# Tuning a nanobody against a Streptomyces S1 domain protein

The starting design is a 119-residue nanobody, modelled with its CDR loops and part of its framework against an S1 RNA-binding domain-containing protein from Streptomyces.

Target sequence: MRSFLLAKEPGQIVAGTVAEVHHFGVLVHLDGELDGLCTGFIRVPDLTWSRIDHPSEVAEAGRRITAEVITAETRSGQVTLSMKGRLPH

Starting nanobody: EVQLVESGGGLVQPGGSLRLSCAASGRTDSLFGMGWFRQAPGQEREFVALIYLDTGSTDYSDSAKGRFTISRDNAKNTVYLQMNSLKPEDTGVYFCAASRLGRRLSIYWGQGTQVTVSS

In silico complex, binder last:
């Protein structure tokens, strides 16, 4: 966990699989992450430049995605991501 | 191990206002978001509003936008929903939700508070 997080830096492009889609945001299982962990998280404003009613409009569990790292927080165990500019319009 | 207690529901006339409160207790230091959902009889629970506790950033459903305002009091771990210009279609049980992000997204739910908009 910790060394995986320390390898993630802001601006880095990462790949992963959408694990859960929720009104609070989208959980992503990042490539290279241990099974059962989902440290990637995309907040609703970071999904797309466009206004959306629900993250399911642009994300679906099982979908492969790429995203930019915003922060990697070892204290929370969270990698905050953005998909802005990476989703088709 | 997060407990959420809603209050402030009631009966109000169309065009009226109510302020809902949700007090979080227990292991609240790792919560990153809180919000409100509602459920009318025979309907699925629907999103109303959320706030990210670290940034204060908010999001609203289309039905809530312009009429409802979510806010927070981090000193008490309490969020509020100010509901103005209430309509009969706003009637339902309003549930507070809180999220913790760790190895997985954990969602905690309150018991709900009834809001009835009727003349």
């Amino acid at each position: 966990m910790r060394s995986f997080l320390l390898a993630k830096e802001p601006g880095q492009i990462v790949a992963g699989t959408v694990a859960e889609v929720h009104h609070f945001g989208v959980l992503v299982h990042l490539d290279g992450e241990l099974d059962g962990l989902c440290t990637g998280f995309i907040r609703v404003p970071d999904l797309t430049w466009s206004r959306i009613d629900h993250p399911s409009e642009v994300a679906e569990a099982g979908r492969r995605i790429t995203a930019e790292v915003i922060t990697a927080e070892t204290r929370s165990g969270q990698v905050t991501l953005s998909m802005k500019g990476r989703l088709p319009h | 191990e997060v407990q959420l207690v809603e209050s402030g529901g009631g009966l109000v006339q169309p065009g009226g206002s109510l302020r809902l409160s949700c007090a979080a207790s227990g292991r609240t230091d790792s919560l990153f978001g809180m919000g409100w959902f509602r459920q009318a009889p025979g309907q699925e629970r629907e999103f109303v509003a959320l706030i990210y506790l670290d940034t204060g950033s908010t999001d609203y459903s289309d039905s809530a936008k312009g009429r409802f305002t979510i806010s927070r009091d981090n000193a008490k771990n309490t969020v509020y929903l100010q509901m103005n210009s209430l309509k009969p279609e706003d009637t339902g049980v309003y549930f507070c939700a809180a999220s913790r992000l760790g190895r997985r997204l954990s969602i905690y739910w309150g018991q709900g508070t009834q809001v009835t908009v009727s003349s």

Numbering runs sequentially along each chain, without an antibody scheme. The binder's Leu50, Tyr52, Ala97 and Ser99 gather around target Phe24, while its Phe32 and Leu101 rest on target Phe41. Salt bridges join binder Asp54 to target Arg43 and binder Arg104 to target Glu20.

All structures and binding outcomes here are computed, not measured. Each variant makes script-chosen swaps in the template, meaning the best design so far, and is compared with it.

## 1. F32W and G102E

Binder Phe32, in CDR1, lies against target Phe41, and Gly102, in CDR3, grazes target Cys38 and Ser76. True or false: F32W with G102E boosts affinity?

Result: False; predicted affinity goes down. The variant has no reliable placement on the target. Added bulk or the new charge could be responsible.

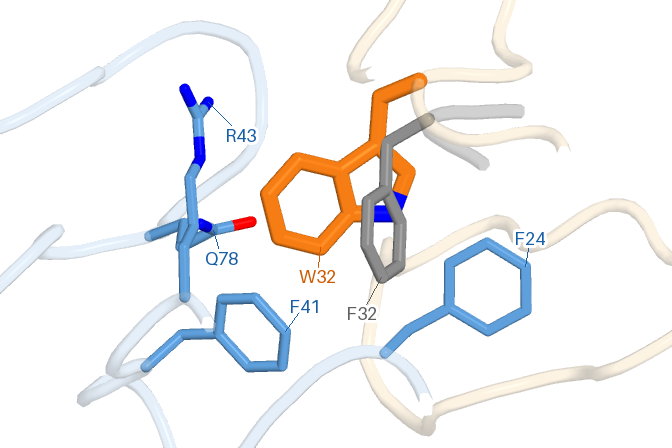
F32W, with the old side chain gray, the new one orange, and target Phe24, Phe41, Arg43 and Gln78 blue. Here and below, any dashes link polar atoms that lie close in one sampled model; the text counts only contacts that most of the models share.

## 2. S99G

Binder Ser99, in CDR3, sits against target Phe24. Does S99G bind better or worse than the template?

Result: Neither; predicted binding is about the same, so the template stays. Glycine only brushes Phe24, suggesting that the serine side chain contributes little.

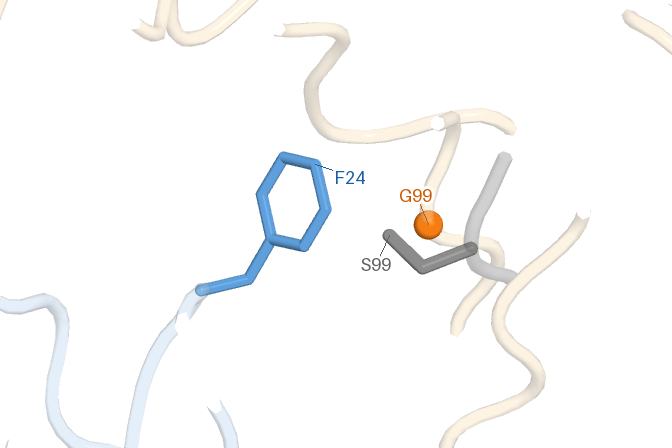
S99G beside target Phe24.

## 3. G33S

Binder Gly33, in CDR1, just reaches target Phe24. Is G33S worth making?

Result: Probably not; binding is predicted to fall. No dependable pose emerges to explain why, though a side chain may crowd Phe24 or disturb the binder's backbone.

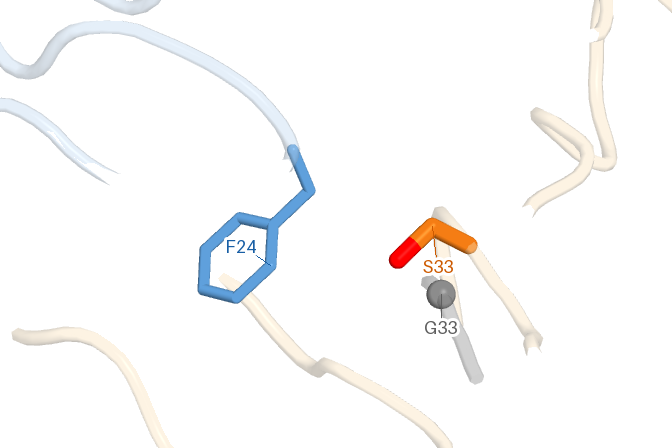
G33S beside target Phe24.

## 4. F32K and L105M

Binder Phe32 contacts target Phe41, and Leu105, in CDR3, covers target His22 and Leu27. True or false: F32K with L105M raises affinity?

Result: False; predicted affinity drops steeply. The binding geometry is uncertain. Replacing an aromatic contact with a charge could be costly, but the methionine may share the blame.

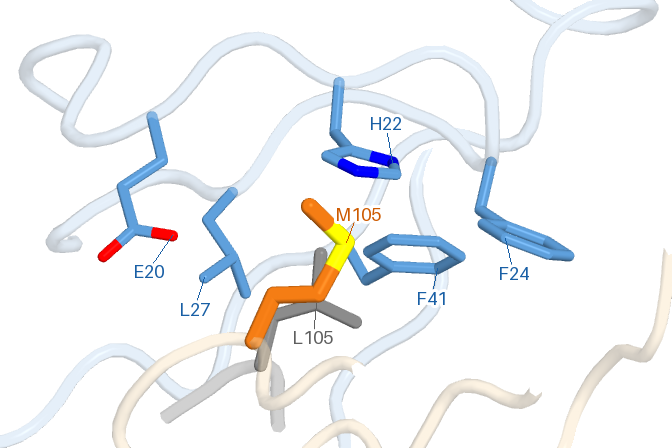
L105M laid onto the template's pose, near target His22, Phe24, Leu27 and Phe41.

## 5. D59Y

Binder Asp59, in CDR2, makes only glancing contact with target Val44. Does D59Y bind better or worse?

Result: Better; predicted binding improves, and this becomes the template. Tyr59 lies against Val44 and Pro45 in a target helix and hydrogen-bonds to the backbone of target Ile52. Binder Phe47 also trades target His23 for Asp53. The ring probably suits this nonpolar patch better than a short, charged side chain.

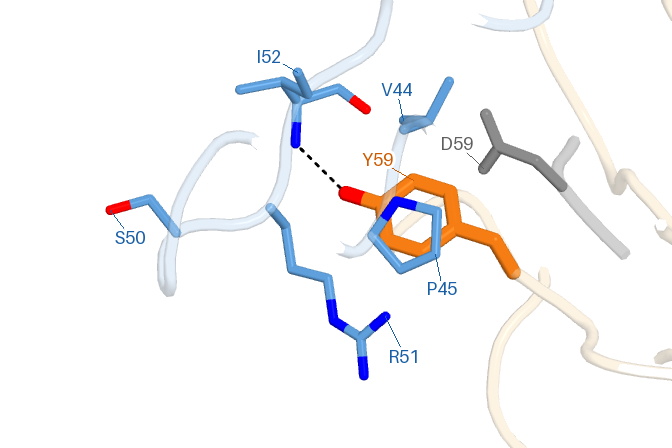
D59Y with target Val44, Pro45 and Ile52.

## 6. T55S

Binder Thr55, in CDR2, skims target Arg43. Is T55S worth it?

Result: Not for binding; no real change is expected, and the swap is left behind. Ser55 hydrogen-bonds to Arg43, but such a bond may gain little when water can serve the same role.

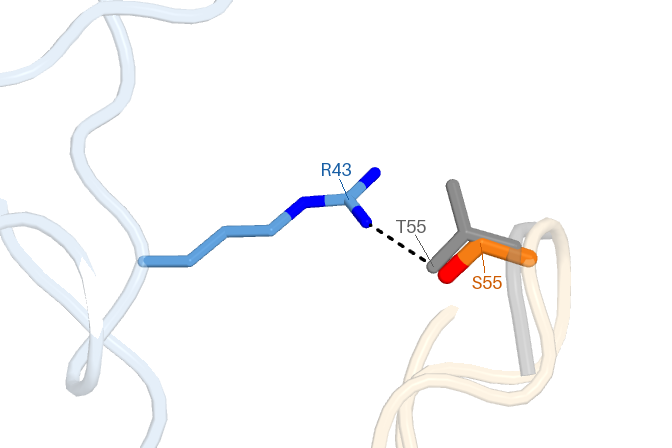
T55S beside target Arg43.

## 7. Y52R and R104K

Binder Tyr52, in CDR2, hydrogen-bonds to the target backbone at Phe24 and Val44 and leans on target Arg43 and Pro45. Arg104, in CDR3, pairs with target Glu20. True or false: Y52R with R104K strengthens binding?

Result: False; predicted binding is far weaker, with no trustworthy pose. Lysine keeps the charge at 104, so suspicion falls on Y52R, which could put a positive charge beside target Arg43. This pair alone cannot confirm that.

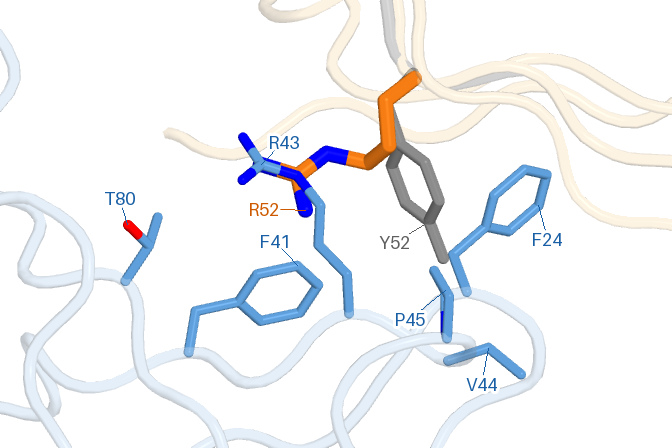
Y52R laid onto the template's pose, among target Phe24, Arg43, Val44 and Pro45.

## 8. Y52W and Y59R

Binder Tyr52 and Tyr59 both touch target Pro45, and both hydrogen-bond to the target backbone. Is Y52W with Y59R better or worse than the template?

Result: Much worse; predicted binding falls sharply. The new contacts cannot be read reliably. Tryptophan is bulkier and arginine is flexible and charged, so perhaps neither reproduces a tyrosine's fit.

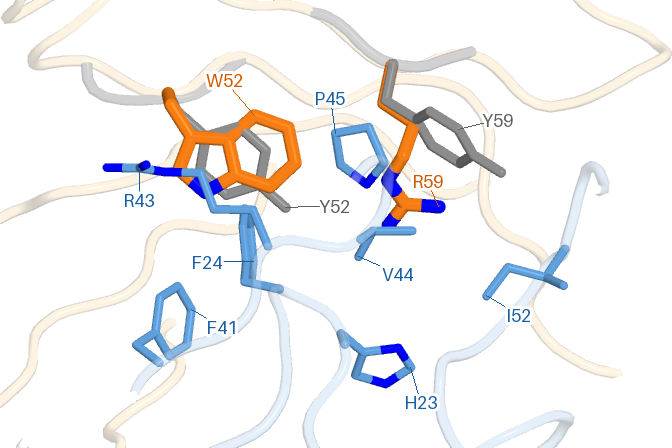
Y52W and Y59R laid onto the template's pose, with target Phe24, Arg43, Val44, Pro45 and Ile52.

## 9. F32W and D54Y

In this template, binder Phe32 touches target Phe24 and Phe41, while Asp54, in CDR2, forms a salt bridge with target Arg43. Are F32W and D54Y worth making together?

Result: Probably not; a large loss of binding is predicted. The pose is unresolved. Tyrosine cannot keep the salt bridge, and tryptophan at 32 now features in two losses, though neither isolates it.

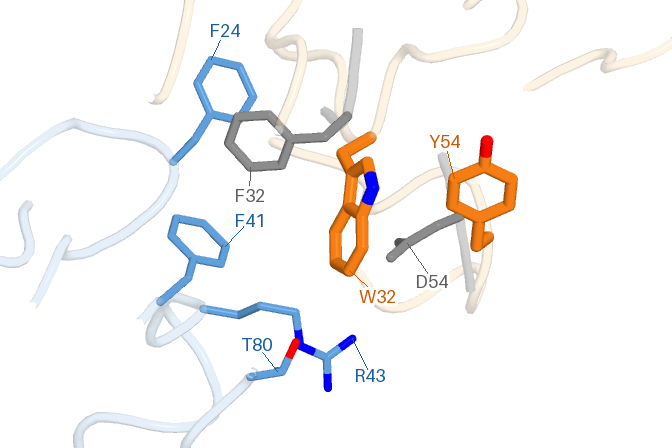
F32W and D54Y with target Phe24, Phe41, Arg43 and Thr80.

## 10. L101H

Binder Leu101, in CDR3, rests on the target's strand residues Phe41 and Gln78. True or false: L101H boosts affinity?

Result: False; predicted affinity stays level, and leucine remains. Histidine keeps both contacts and adds target Leu27. Touching more of the target evidently does not guarantee a gain.

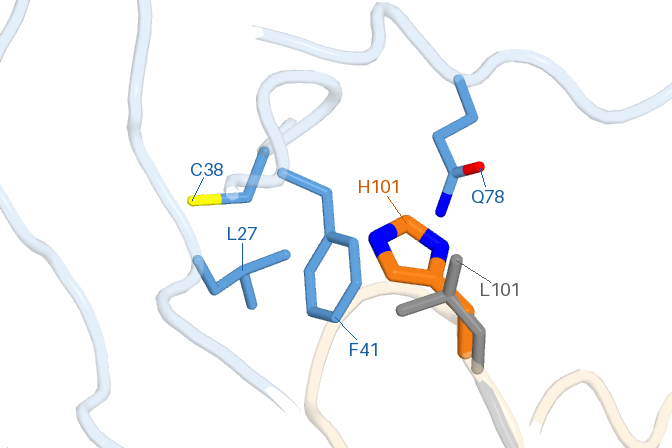
L101H with target Leu27, Cys38, Phe41 and Gln78.

## 11. Y59D and L101P

Binder Tyr59 engages target Val44, Pro45 and Ile52, while binder Leu101 meets target Phe41 and Gln78. Does Y59D with L101P bind better or worse?

Result: Worse; predicted binding drops. Asp59 hardly reaches Val44, Pro101 only grazes target Ser76 and Gln78, and binder Phe47 loses target Asp53. Undoing the earlier gain at 59 probably explains at least part of the drop.

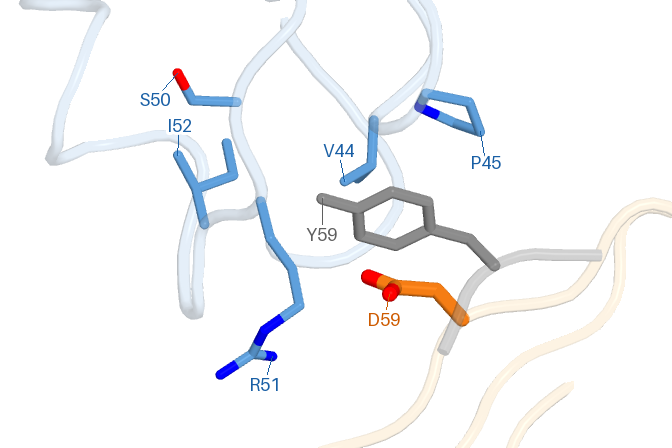
Y59D with target Val44, Pro45 and Ile52.

## 12. R104S

Binder Arg104 lies against target Glu20 and forms a salt bridge with it. Is R104S worthwhile?

Result: Not for binding; the prediction is about the same, and arginine stays. Serine makes only faint contact with target Glu20 and Leu27. The salt bridge seems dispensable, perhaps because pairing the charges scarcely repays the cost of pulling them from water.

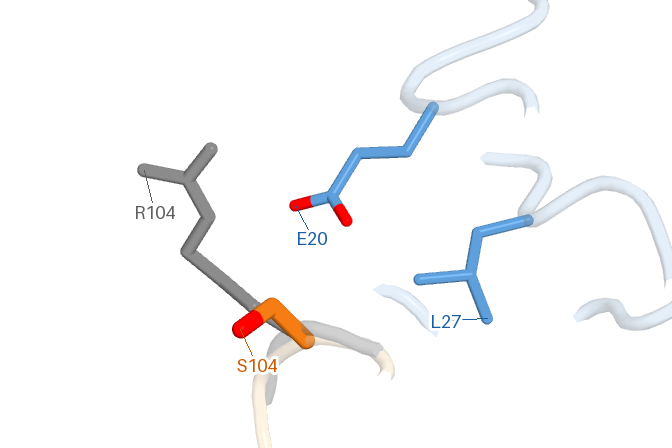
R104S with target Glu20 and Leu27.

## 13. L101I

Binder Leu101 sits on target Phe41 and Gln78, and isoleucine is the same size with different branching. True or false: L101I improves affinity?

Result: False; computed affinity holds steady, so the template is unchanged. Isoleucine keeps both contacts. As with histidine, a medium-sized side chain appears to be enough.

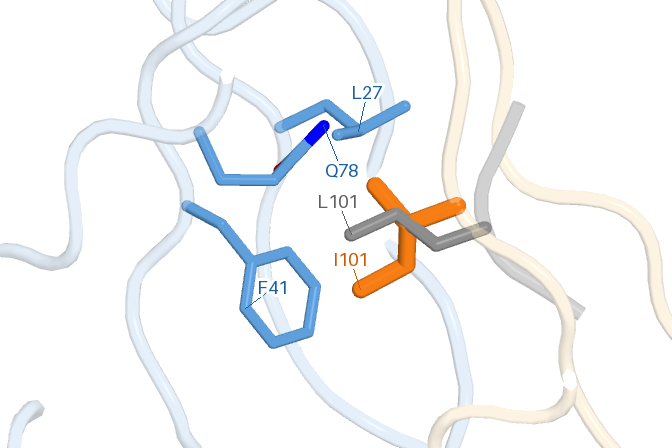
L101I with target Leu27, Phe41 and Gln78.

## 14. Y52F and L101P

Binder Tyr52 bonds to the target backbone at Phe24 and Val44, and binder Leu101 covers target Phe41 and Gln78. Is Y52F with L101P better or worse?

Result: Far worse; predicted binding drops heavily, and no convincing pose is found. Phenylalanine lacks the hydroxyl for those hydrogen bonds, but proline may also distort CDR3, so the cause remains open.

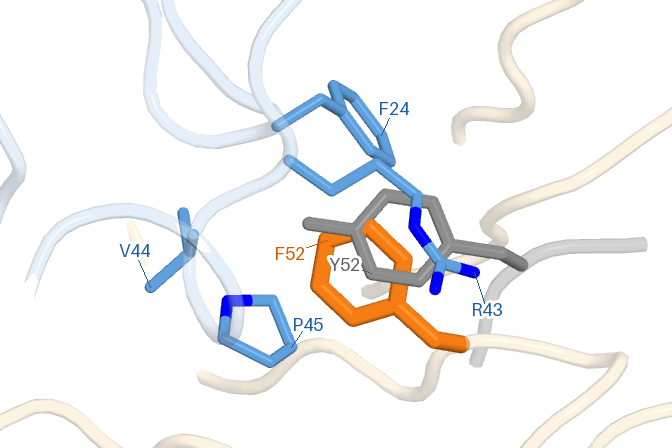
Y52F with target Phe24, Arg43, Val44 and Pro45.

## 15. Y52V

Besides its hydrogen bonds, binder Tyr52 presses against target Arg43 and Pro45. Is Y52V worth making on its own?

Result: Probably not; binding is predicted to fall a long way. The variant cannot be placed with confidence, but this time the loss belongs to position 52 alone. Valine likely fails because it has neither tyrosine's reach nor its hydroxyl.

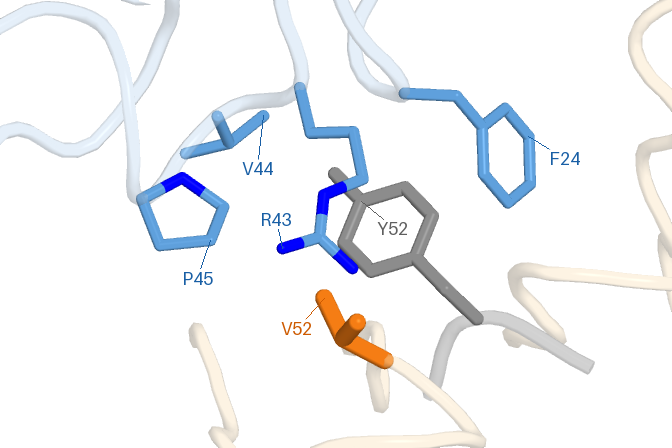
Y52V with target Phe24, Arg43, Val44 and Pro45.

## 16. Y59F

Binder Tyr59 rests on target Val44 and Pro45 and bonds to the backbone of target Ile52. True or false: Y59F raises affinity?

Result: False; predicted affinity goes down. Phe59 keeps only Val44, although binder Leu101 picks up target Leu27. Since the swap removes just the hydroxyl, its hydrogen bond probably matters and may also hold the ring against Pro45.

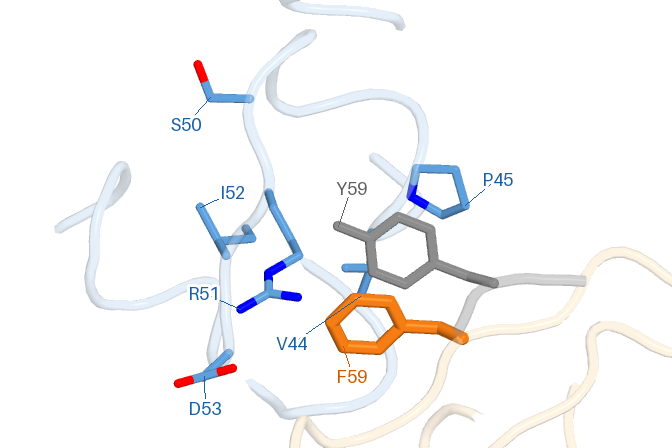
Y59F with target Val44, Pro45, Ile52 and Asp53.

## 17. Y59L

Y59L puts a smaller, nonaromatic side chain where binder Tyr59 spans target Val44, Pro45 and Ile52. Does it bind better or worse?

Result: Worse; modelled binding declines. Leucine retains only Val44. Binder Phe47 shifts from target Asp53 back to His23, and binder Leu105 loses target Phe41. Hydrophobic contact alone seems unable to replace tyrosine here.

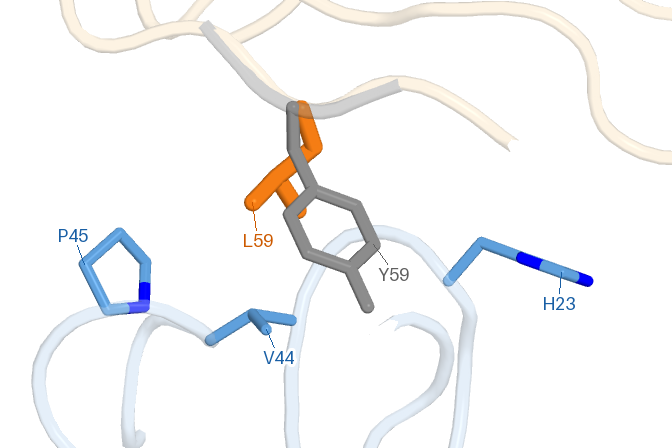
Y59L with the template laid onto the variant's pose, near target His23, Val44 and Pro45.

## 18. S99A and I107L

In the binder's CDR3, Ser99 touches target Phe24, and Ile107 lies across target His22, His23 and Phe24. Are S99A and I107L worth it?

Result: Probably, yes. A gain in binding is predicted, and both swaps enter the template. Ala99 and Leu107 each sit against Phe24, while binder Phe32 loses its contact with that ring. The contacts do not clearly explain the gain. A better nonpolar fit around Phe24 is plausible, but neither swap can take the credit alone.

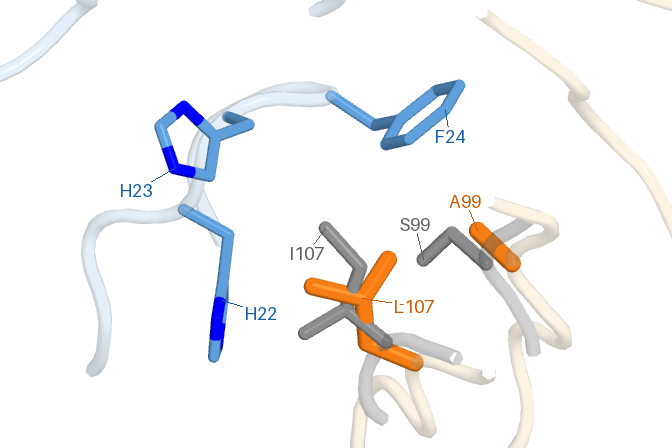
S99A and I107L with target His22, His23 and Phe24.

## 19. L105Y

Binder Leu105 now contacts target His22 and Phe41. True or false: L105Y boosts affinity?

Result: True; predicted affinity goes up, and the swap is kept. Tyr105 lies against target His22 and Phe24 and hydrogen-bonds to the Phe24 backbone. Binder Phe32 regains Phe24, while binder Arg104 loses its salt bridge to target Glu20, which already looked dispensable. Combining ring contact with a backbone hydrogen bond is again the likely benefit.

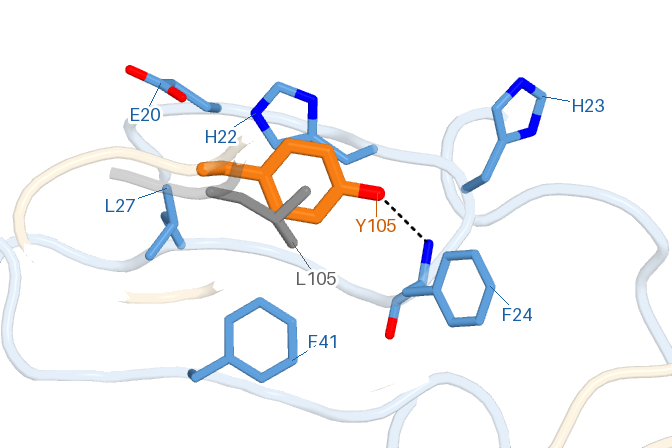
L105Y with target Glu20, His22, Phe24 and Phe41.

## What this target wants

The best design carries D59Y, S99A, L105Y and I107L. It is predicted to bind far better than the start, with moderate confidence in the modelled interface.

Final nanobody: EVQLVESGGGLVQPGGSLRLSCAASGRTDSLFGMGWFRQAPGQEREFVALIYLDTGSTYYSDSAKGRFTISRDNAKNTVYLQMNSLKPEDTGVYFCAAARLGRRYSLYWGQGTQVTVSS

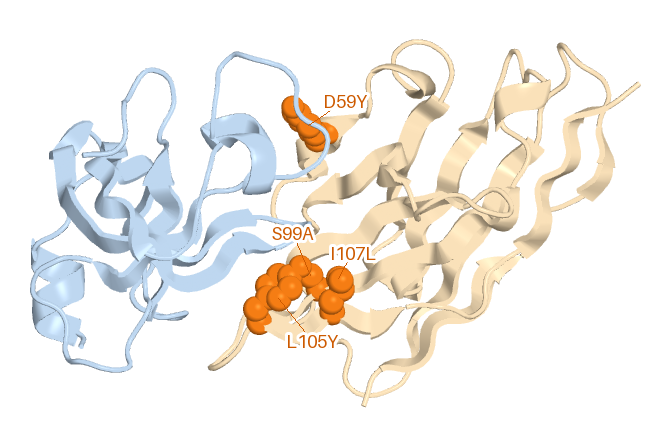
The final complex, with the target pale blue, the binder pale orange and the changed side chains as orange spheres.

Above all, the predictions favor tyrosines that rest on the target's side chains while hydrogen-bonding to its backbone. Binder Tyr52 bonds to target Phe24 and Val44, binder Tyr59 to target Ile52, and binder Tyr105 to target Phe24. At 59, aspartate, phenylalanine and leucine all fall short. Every variant that replaces Tyr52 fares far worse, though only valine is tested alone.

They also favor a largely nonpolar surround for target Phe24, supplied by binder Phe32, Leu50, Ala99, Tyr105 and Leu107, with glycine preferred to serine at 33. Binder position 101 is more forgiving: leucine, isoleucine and histidine all cover target Phe41 and Gln78 about equally well.

Polar contacts between side chains are less clearly useful. The salt bridge from binder Arg104 can go at little predicted cost, while the one from binder Asp54 to target Arg43 persists in the final design and is never tested alone. The predictions argue most clearly against replacing Tyr52, Tyr59 or Gly33 in the binder. Tryptophan or lysine at 32 and proline at 101 also call for caution, though that evidence comes only from paired swaps.